# Mutations in a minibinder designed against ribonuclease HII

The target is bacterial ribonuclease HII.

Target sequence: MPDTKWENYFRKKGYQLVAGVDEAGRGPLAGPVIAAAVILPLRHRIKGLDDSKKLSAKQREALFPLIQKKAISIGVGIVGPKTIDRINILNASLYAMRLAIEQLAPQPHFILIDGKFKIISDIAQKCLVKGDSISDSIAAASIIAKVSRDKIMKKYDEVFPQYGFKSHKGYGTKKHIEEIFKNGPCEIHRQSFDPVRTLAERL

Starting binder sequence: MRRRRRRLEGGYEVILVPPRDEDGRYVYILKLIDPEGRHWFTLLSADASDAEIEREARELAAEVRRIEREAR

A model of the two together, with the target as the first chain:
Amino acid sequence: MPDTKWENYFRKKGYQLVAGVDEAGRGPLAGPVIAAAVILPLRHRIKGLDDSKKLSAKQREALFPLIQKKAISIGVGIVGPKTIDRINILNASLYAMRLAIEQLAPQPHFILIDGKFKIISDIAQKCLVKGDSISDSIAAASIIAKVSRDKIMKKYDEVFPQYGFKSHKGYGTKKHIEEIFKNGPCEIHRQSFDPVRTLAERL
Amino acid sequence: MRRRRRRLEGGYEVILVPPRDEDGRYVYILKLIDPEGRHWFTLLSADASDAEIEREARELAAEVRRIEREAR
């Protein structure tokens, strides 16, 4: 269960506004990577924050508007398949995180980042591996990123109905891979990811 | 940064924020500013029509109103 121990620690050191940052969508074969940055108030009283993967879709969807109500600020960064192909998924994820932080108003004084890699920023930061299980701010960010990405993948299912994006959200399930081979990739597929890359090379 | 800004009934404002990345044809951020100045958001595909934008904005505003009533 996450808490505010790290947020409070840095607030006591003079960093009044602490943001949590996380991303969703590193693994899928299609669609964007989306990062979120969330600044929570000192006593946010949002119950049920946890690792987004441990929560049901219904629980995440219920928390999404509550986080928006209680947060001081939320930023969202979106990096699409073409950029992912150009700069790779790790750099695209870090770039999405930086874009999410840039959307924050007010700007944070300290950043807690899920994972092991810092972003390029002048703002003081600390990486927390499995940070969405440690920090309430990162847990909130993970939920915002996951729900946001799921919503856009459902809308892409309407544009490209043949792939099943509303169900698998672009992840490389057996069915999704079969559909790529049957129908060919579409414009939101990540051309640098296998098996999309292997199929594109045959052309 | 050029943003589409519109007013809705009830004192709400809508701002469309394109992604800064060159891949902006895929996703927009729809921001809603409620009458008390709080910011809410959802995502849209970049292909959303004006009618879809207005519908999503009204649905978000209705959700905000429900949340505010239930919080009392």

All structures and outcomes described here are computed predictions, and none has been tested by experiment.

## F41V

Binder Phe41, in strand 4, nestles among target Phe64, Gln68, Ile74, Val76 and Ile144, and its backbone hydrogen-bonds to Gln68. Carrying F41V, the binder is predicted to bind less readily. The mutant cannot be placed reliably on the target, possibly because valine is too short to fill this largely hydrophobic site. The starting design remains the running best.

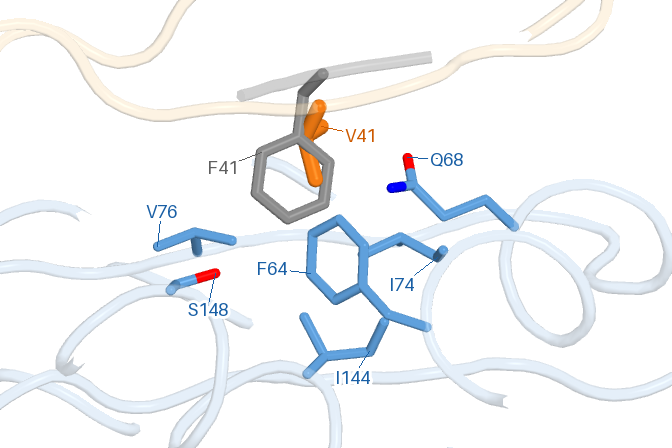
F41V with target Phe64, Gln68, Ile74, Val76 and Ile144, showing the old side chain in gray, the new one in orange and target residues in blue. The close-ups each come from a single predicted structure, whose polar contacts are dashed; the text counts only contacts that most of the models share.

## T42Y

Binder Thr42, also in strand 4, only grazes target Lys151. Applied to the running best, T42Y is predicted to disfavor binding. No dependable bound arrangement emerges, so contacts cannot explain the loss, although the ring may be too bulky here. Thr42 is retained.

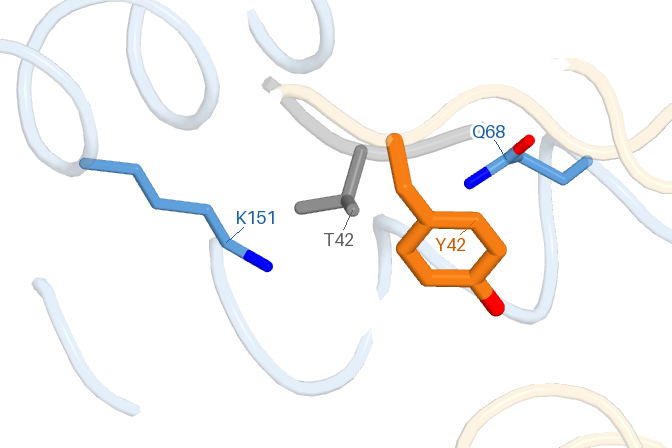
T42Y with target Gln68 and Lys151.

## R38K

Binder Arg38, in strand 4, holds its positive charge near that of target Lys69. The R38K mutant is a stronger predicted binder than the running best. Lys38 rests against Lys69, and since the charge is unchanged, the benefit may come from a slimmer side chain that fits more easily. R38K is carried forward.

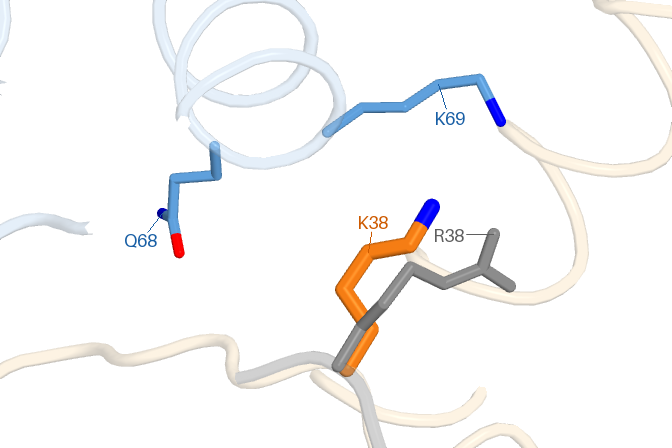
R38K with target Gln68 and Lys69.

## R25F

Binder Arg25, in strand 3, lies near the like-charged target Lys82. In the model, R25F seems binding-neutral. The new ring meets target Pro32, Gly80, Pro81, Tyr156 and Ile188, and the contacts do not explain why this brings no gain. The mutation is not adopted.

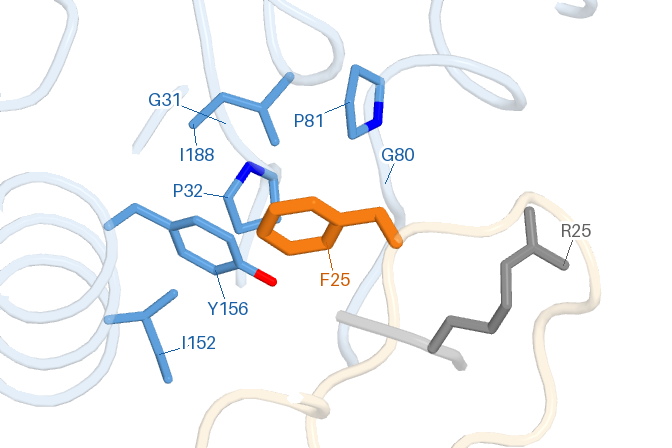
R25F with target Pro32, Gly80, Pro81, Tyr156 and Ile188, with the old binder overlaid on the new pose.

## R20W and S45D

Binder Arg20, in strand 2, touches target Leu99 and forms a salt bridge with Glu102, while binder Ser45, in a loop, skims target Ile152, Lys155 and Tyr156. With R20W and S45D, the binder is expected to bind less readily.

Trp20 lies against target Tyr95 and Leu99, and Asp45 pairs with target Lys155. Contacts appear with target Val76 and Gln103, but binder Glu56 loses its bridge to Lys155, and binder Val27 and Leu43 leave target Ile78. The rearrangement may cost more than it returns, though neither mutation can be singled out. Both are dropped.

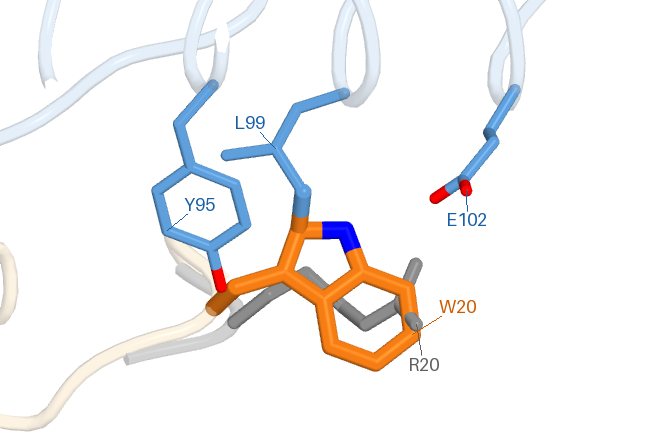
R20W with target Tyr95, Leu99 and Glu102.

## E68Y

Glu68, in the binder's helix, forms a salt bridge with target Lys69. Introduced into the running best, E68Y is computed to be binding-neutral. Tyr68 hardly reaches the lysine, which suggests that the lost bridge contributes little. Glu68 stays.

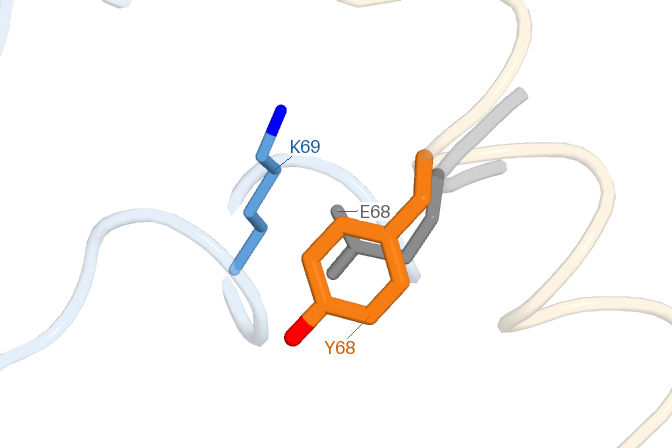
E68Y with target Lys69.

## V17T and K31Y

Binder Val17, in strand 2, has no lasting target contact, and binder Lys31, in strand 3, only brushes target Gln103. The mutant with V17T and K31Y is a weaker predicted binder than the running best. Both positions remain as peripheral as before, and binder Asp23 gains a hydrogen bond to the backbone of target Gly80. These contacts do not account for the decline. Neither mutation is kept.

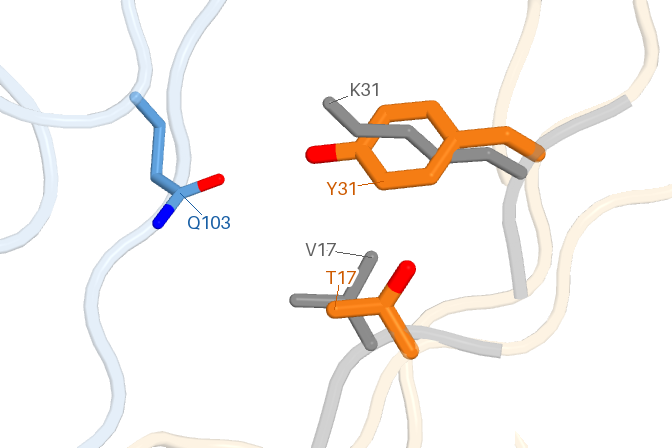
K31Y and V17T with target Gln103.

## E22P

Binder Glu22 sits in the loop between strands 2 and 3, without a persistent target contact. As modelled, E22P seems to help binding. Pro22 has no regular partner either, but binder Asp21 now meets target Tyr95, and binder Glu63 meets target Pro65. Proline restricts the backbone and may hold the loop in a more suitable shape. E22P joins R38K in the running best.

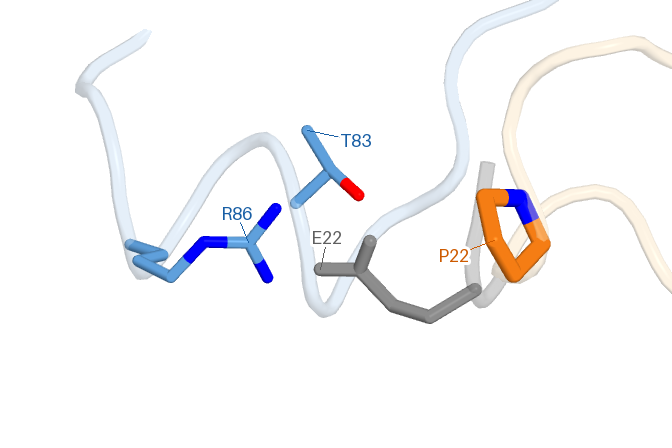
E22P with target Thr83 and Arg86.

## D23S, Y26R, H39L and L43D

Binder Asp23, in the same loop, touches target Gly80 and Lys82 and hydrogen-bonds to the backbone of Lys82 and Thr83. Binder Tyr26, in strand 3, lies against target Tyr156, Glu187 and Ile188, with a hydrogen bond to Glu187. In binder strand 4, His39 grazes target Gln68, and Leu43 contacts target Ile78, Ser148 and Ile152.

Carrying D23S, Y26R, H39L and L43D, the binder is predicted to bind far less readily. Its placement becomes uncertain. Putting a charged aspartate against two isoleucines is a plausible cause, but the effects of the mutations cannot be separated. All are discarded.

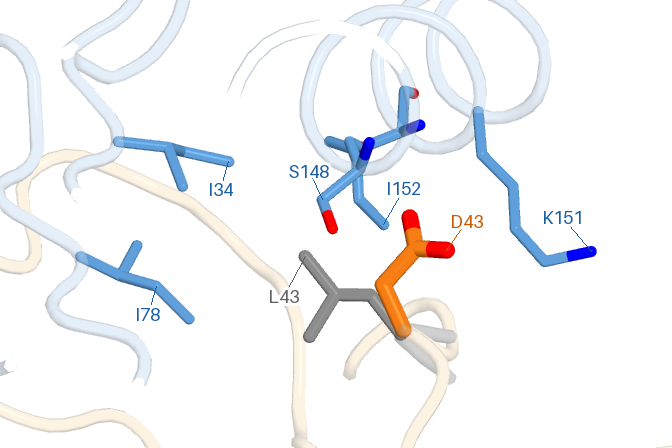
L43D with target Ile78, Ser148 and Ile152, with the mutant overlaid on the earlier design's pose.

## F41T and L44E

In binder strand 4, Phe41 occupies the site lined by target Phe64, Ile74, Val76 and Ile144, while Leu44 lightly touches target Ile152. Applied to the running best, F41T and L44E are predicted to disfavor binding.

Thr41 keeps only the backbone hydrogen bond to target Gln68. Glu44 bridges to target Lys155, and binder Thr42 gains a hydrogen bond to target Lys151. These polar gains probably fail to replace the ring's packing, a reading consistent with F41V. The running best is unchanged.

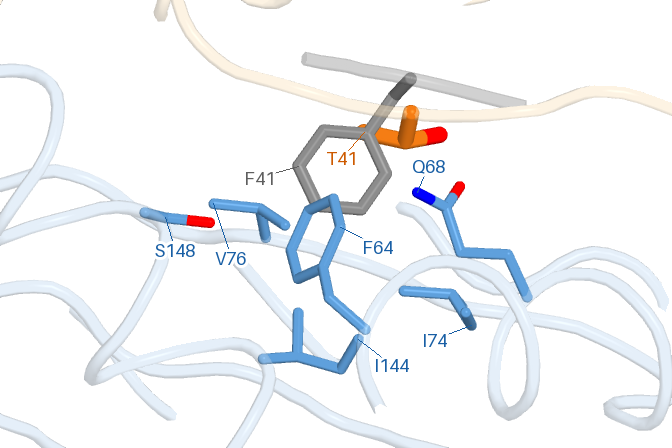
F41T with target Phe64, Gln68, Ile74, Val76 and Ile144.

## R20A

Binder Arg20 still contacts target Leu99 and pairs with Glu102. The R20A mutant is comparable to the running best in predicted binding. Ala20 retains the Leu99 contact without the salt bridge, and binder Arg25 is no longer close to target Lys82. The bridge may be dispensable, or its loss may be offset by reduced repulsion. R20A is not adopted.

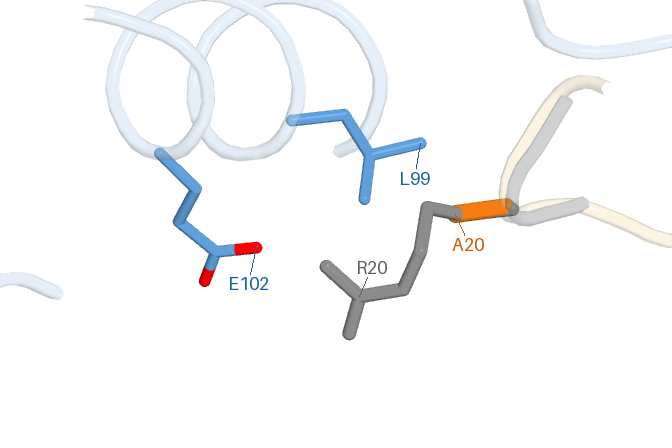
R20A with target Leu99 and Glu102.

## R65E

Arg65, in the binder's helix, makes no sustained contact with the target. By prediction, R65E seems binding-neutral. Glu65 also lacks a target partner, which probably explains why the charge reversal is tolerated. Arg65 is retained.

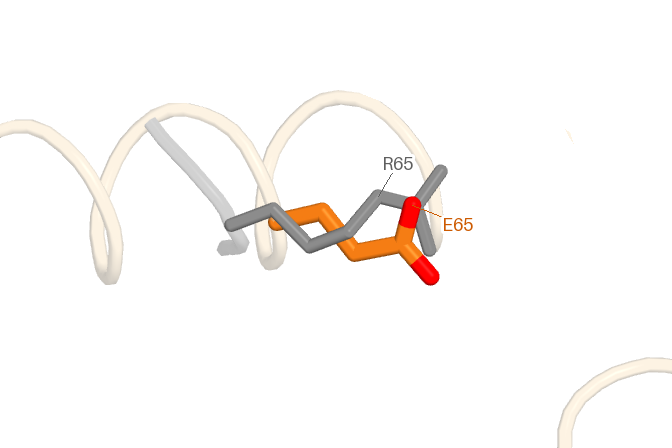
R65E, with no target residue near enough to be drawn.

## R25F and S45P

Binder Arg25 remains near target Lys82, and binder Ser45 skims target Ile152 and Lys155. With R25F and S45P, the binder is expected to bind more readily.

Phe25 sits among target Pro32, Ile78, Gly80, Pro81 and Tyr156, and Pro45 rests on target Lys155. Binder Pro22 now touches target Thr83 and Tyr95, and binder Asp23 trades its hydrogen bond to the Thr83 backbone for packing against that residue. Binder Asp21 leaves target Val79 and Tyr95.

R25F alone is neutral in the earlier background, so the gain may reflect Pro45, or cooperation of the ring with either proline. Both mutations are carried forward.

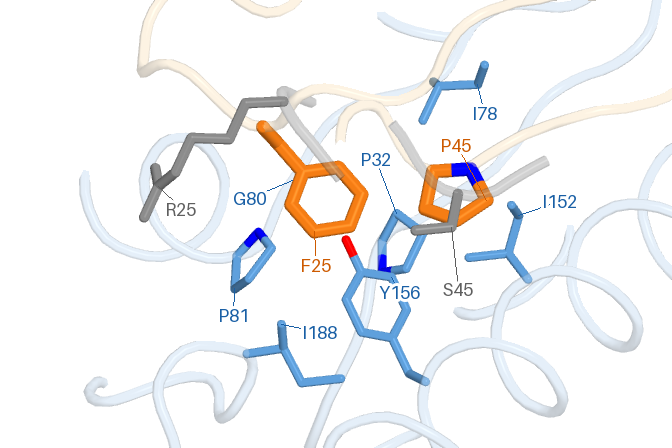
R25F and S45P with target Pro32, Ile78, Pro81, Ile152 and Tyr156.

## W40Q

Binder Trp40, in strand 4, lies across target Gln68 and Lys69. Introduced into the running best, W40Q is computed to disfavor binding strongly. Gln40 touches only Gln68, while binder Pro22 loses target Thr83 and binder Leu43 loses target Ile152. The broad indole ring may therefore both cover the target helix and help seat the rest of the binder. Trp40 stays.

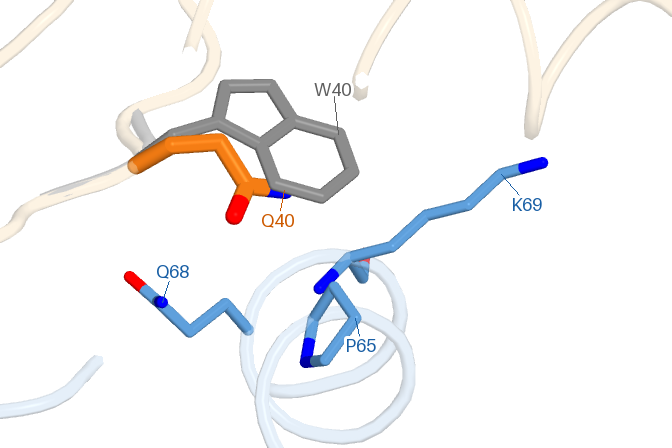
W40Q with target Pro65, Gln68 and Lys69.

## K38N and E56S

Binder Lys38 leans on target Lys69 and hydrogen-bonds to the backbone of Gln68 and Lys69. Glu56, in the binder's helix, forms salt bridges with target Lys151 and Lys155. The mutant with K38N and E56S is a weaker predicted binder than the running best.

Asn38 scarcely reaches Lys69, and Ser56 has no stable partner. Binder Trp40 gains target Pro65, but binder Phe41 and Leu43 lose target Ile74 and Ile152, respectively. Both mutations remove length and charge, and either could be responsible. Neither is kept.

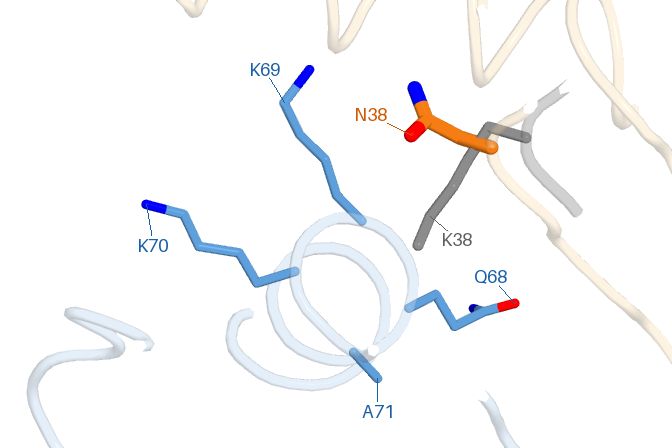
K38N with target Gln68, Lys69, Lys70 and Ala71.

## P19L, E36D, D47N and I53V

Binder Pro19 in strand 2, Glu36 and Asp47 in loops, and Ile53 in the helix all lack lasting target contacts. In the model, P19L, E36D, D47N and I53V together seem to help binding.

Leu19 reaches target Val76 and Ile78, Asn47 brushes target Val159, and Asp36 and Val53 remain unengaged. Binder Asp21 and Trp40 pick up target Val79 and Pro65, respectively. Against this, binder Arg20 loses target Leu99 and Glu102, binder Pro22 leaves target Thr83, and binder Glu52 approaches the like-charged target Glu158.

The hydrophobic contact from Leu19 is a plausible source of the gain, but no mutant isolates it. All four mutations are carried forward.

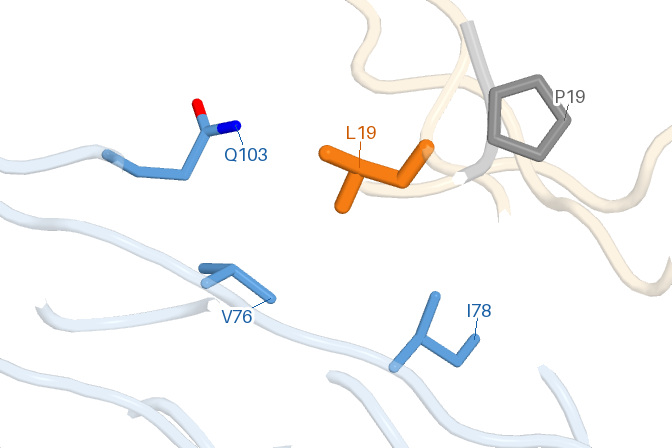
P19L with target Val76, Ile78 and Gln103.

## V17E, I29T, W40Q and A61L

Binder Val17 in strand 2, Ile29 in strand 3 and Ala61 in the helix have no persistent target contacts, whereas binder Trp40 covers target Pro65, Gln68 and Lys69. Carrying V17E, I29T, W40Q and A61L, the binder is predicted to bind less readily.

Gln40 touches and hydrogen-bonds to target Gln68 and Pro65, the latter through its backbone, but misses Lys69. The other new residues find no partners. Target Tyr156 exchanges contact with binder Phe25 for binder Pro45. Given the result for W40Q alone, losing the indole probably contributes despite the new hydrogen bonds. The mutations are discarded.

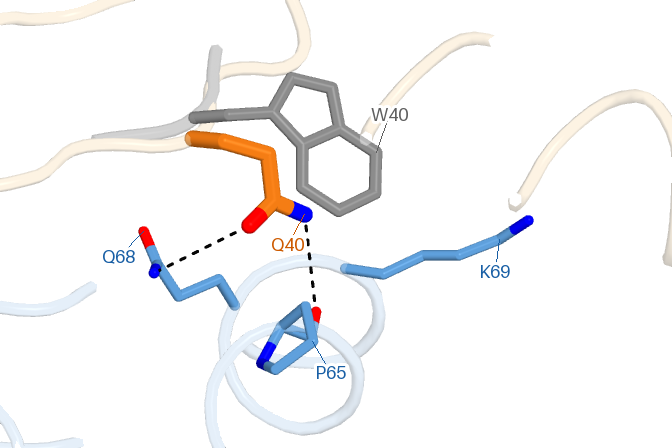
W40Q in the combined mutant, with target Pro65, Gln68 and Lys69.

## The final design and the target's preferences

The overall best design carries P19L, E22P, R25F, E36D, R38K, S45P, D47N and I53V. Its predicted binding is far better than that of the starting design, and its interface is modelled with confidence.

Final binder sequence: MRRRRRRLEGGYEVILVPLRDPDGFYVYILKLIDPDGKHWFTLLPANASDAEVEREARELAAEVRRIEREAR

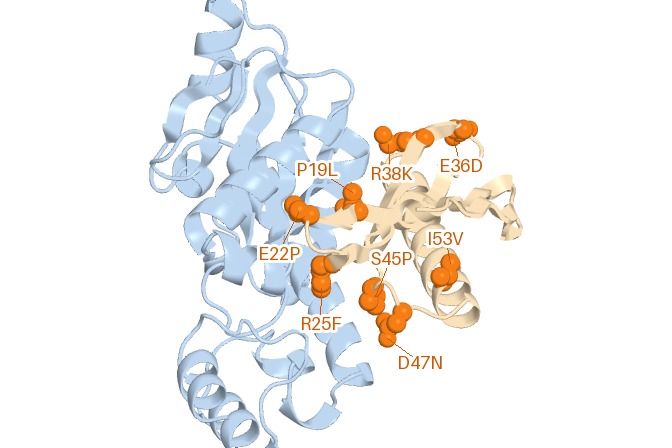
The final complex, with the target in pale blue, the binder in pale orange and side chains that differ from the start as orange spheres.

The predictions favor large aromatic side chains on binder strand 4, with Trp40 across target Pro65, Gln68 and Lys69, and Phe41 among target Phe64, Ile74 and Val76. The best design extends this nonpolar surface through binder Leu19, Phe25, Val27 and Leu43, which cover the region around target Ile78 and Ile152, although their individual benefits are not established. Proline is favored at binder loop position 22 and, together with Phe25, at position 45.

Around this core, the predictions favor lysine at binder position 38, beside target Lys69. The best design also keeps binder Glu56 facing target Lys151 and Lys155, and binder Asp21 and Asp23 hydrogen-bonded to target Thr83. The salt bridges from binder Arg20 and Glu68 appear expendable.

The predictions argue against smaller or polar replacements at binder positions 40 and 41, against tyrosine at 42 and, less certainly, against a charge at 43 or shortening 38 and 56 together. In these mutants, added hydrogen bonds and salt bridges do not restore predicted binding once either of the two central rings is lost.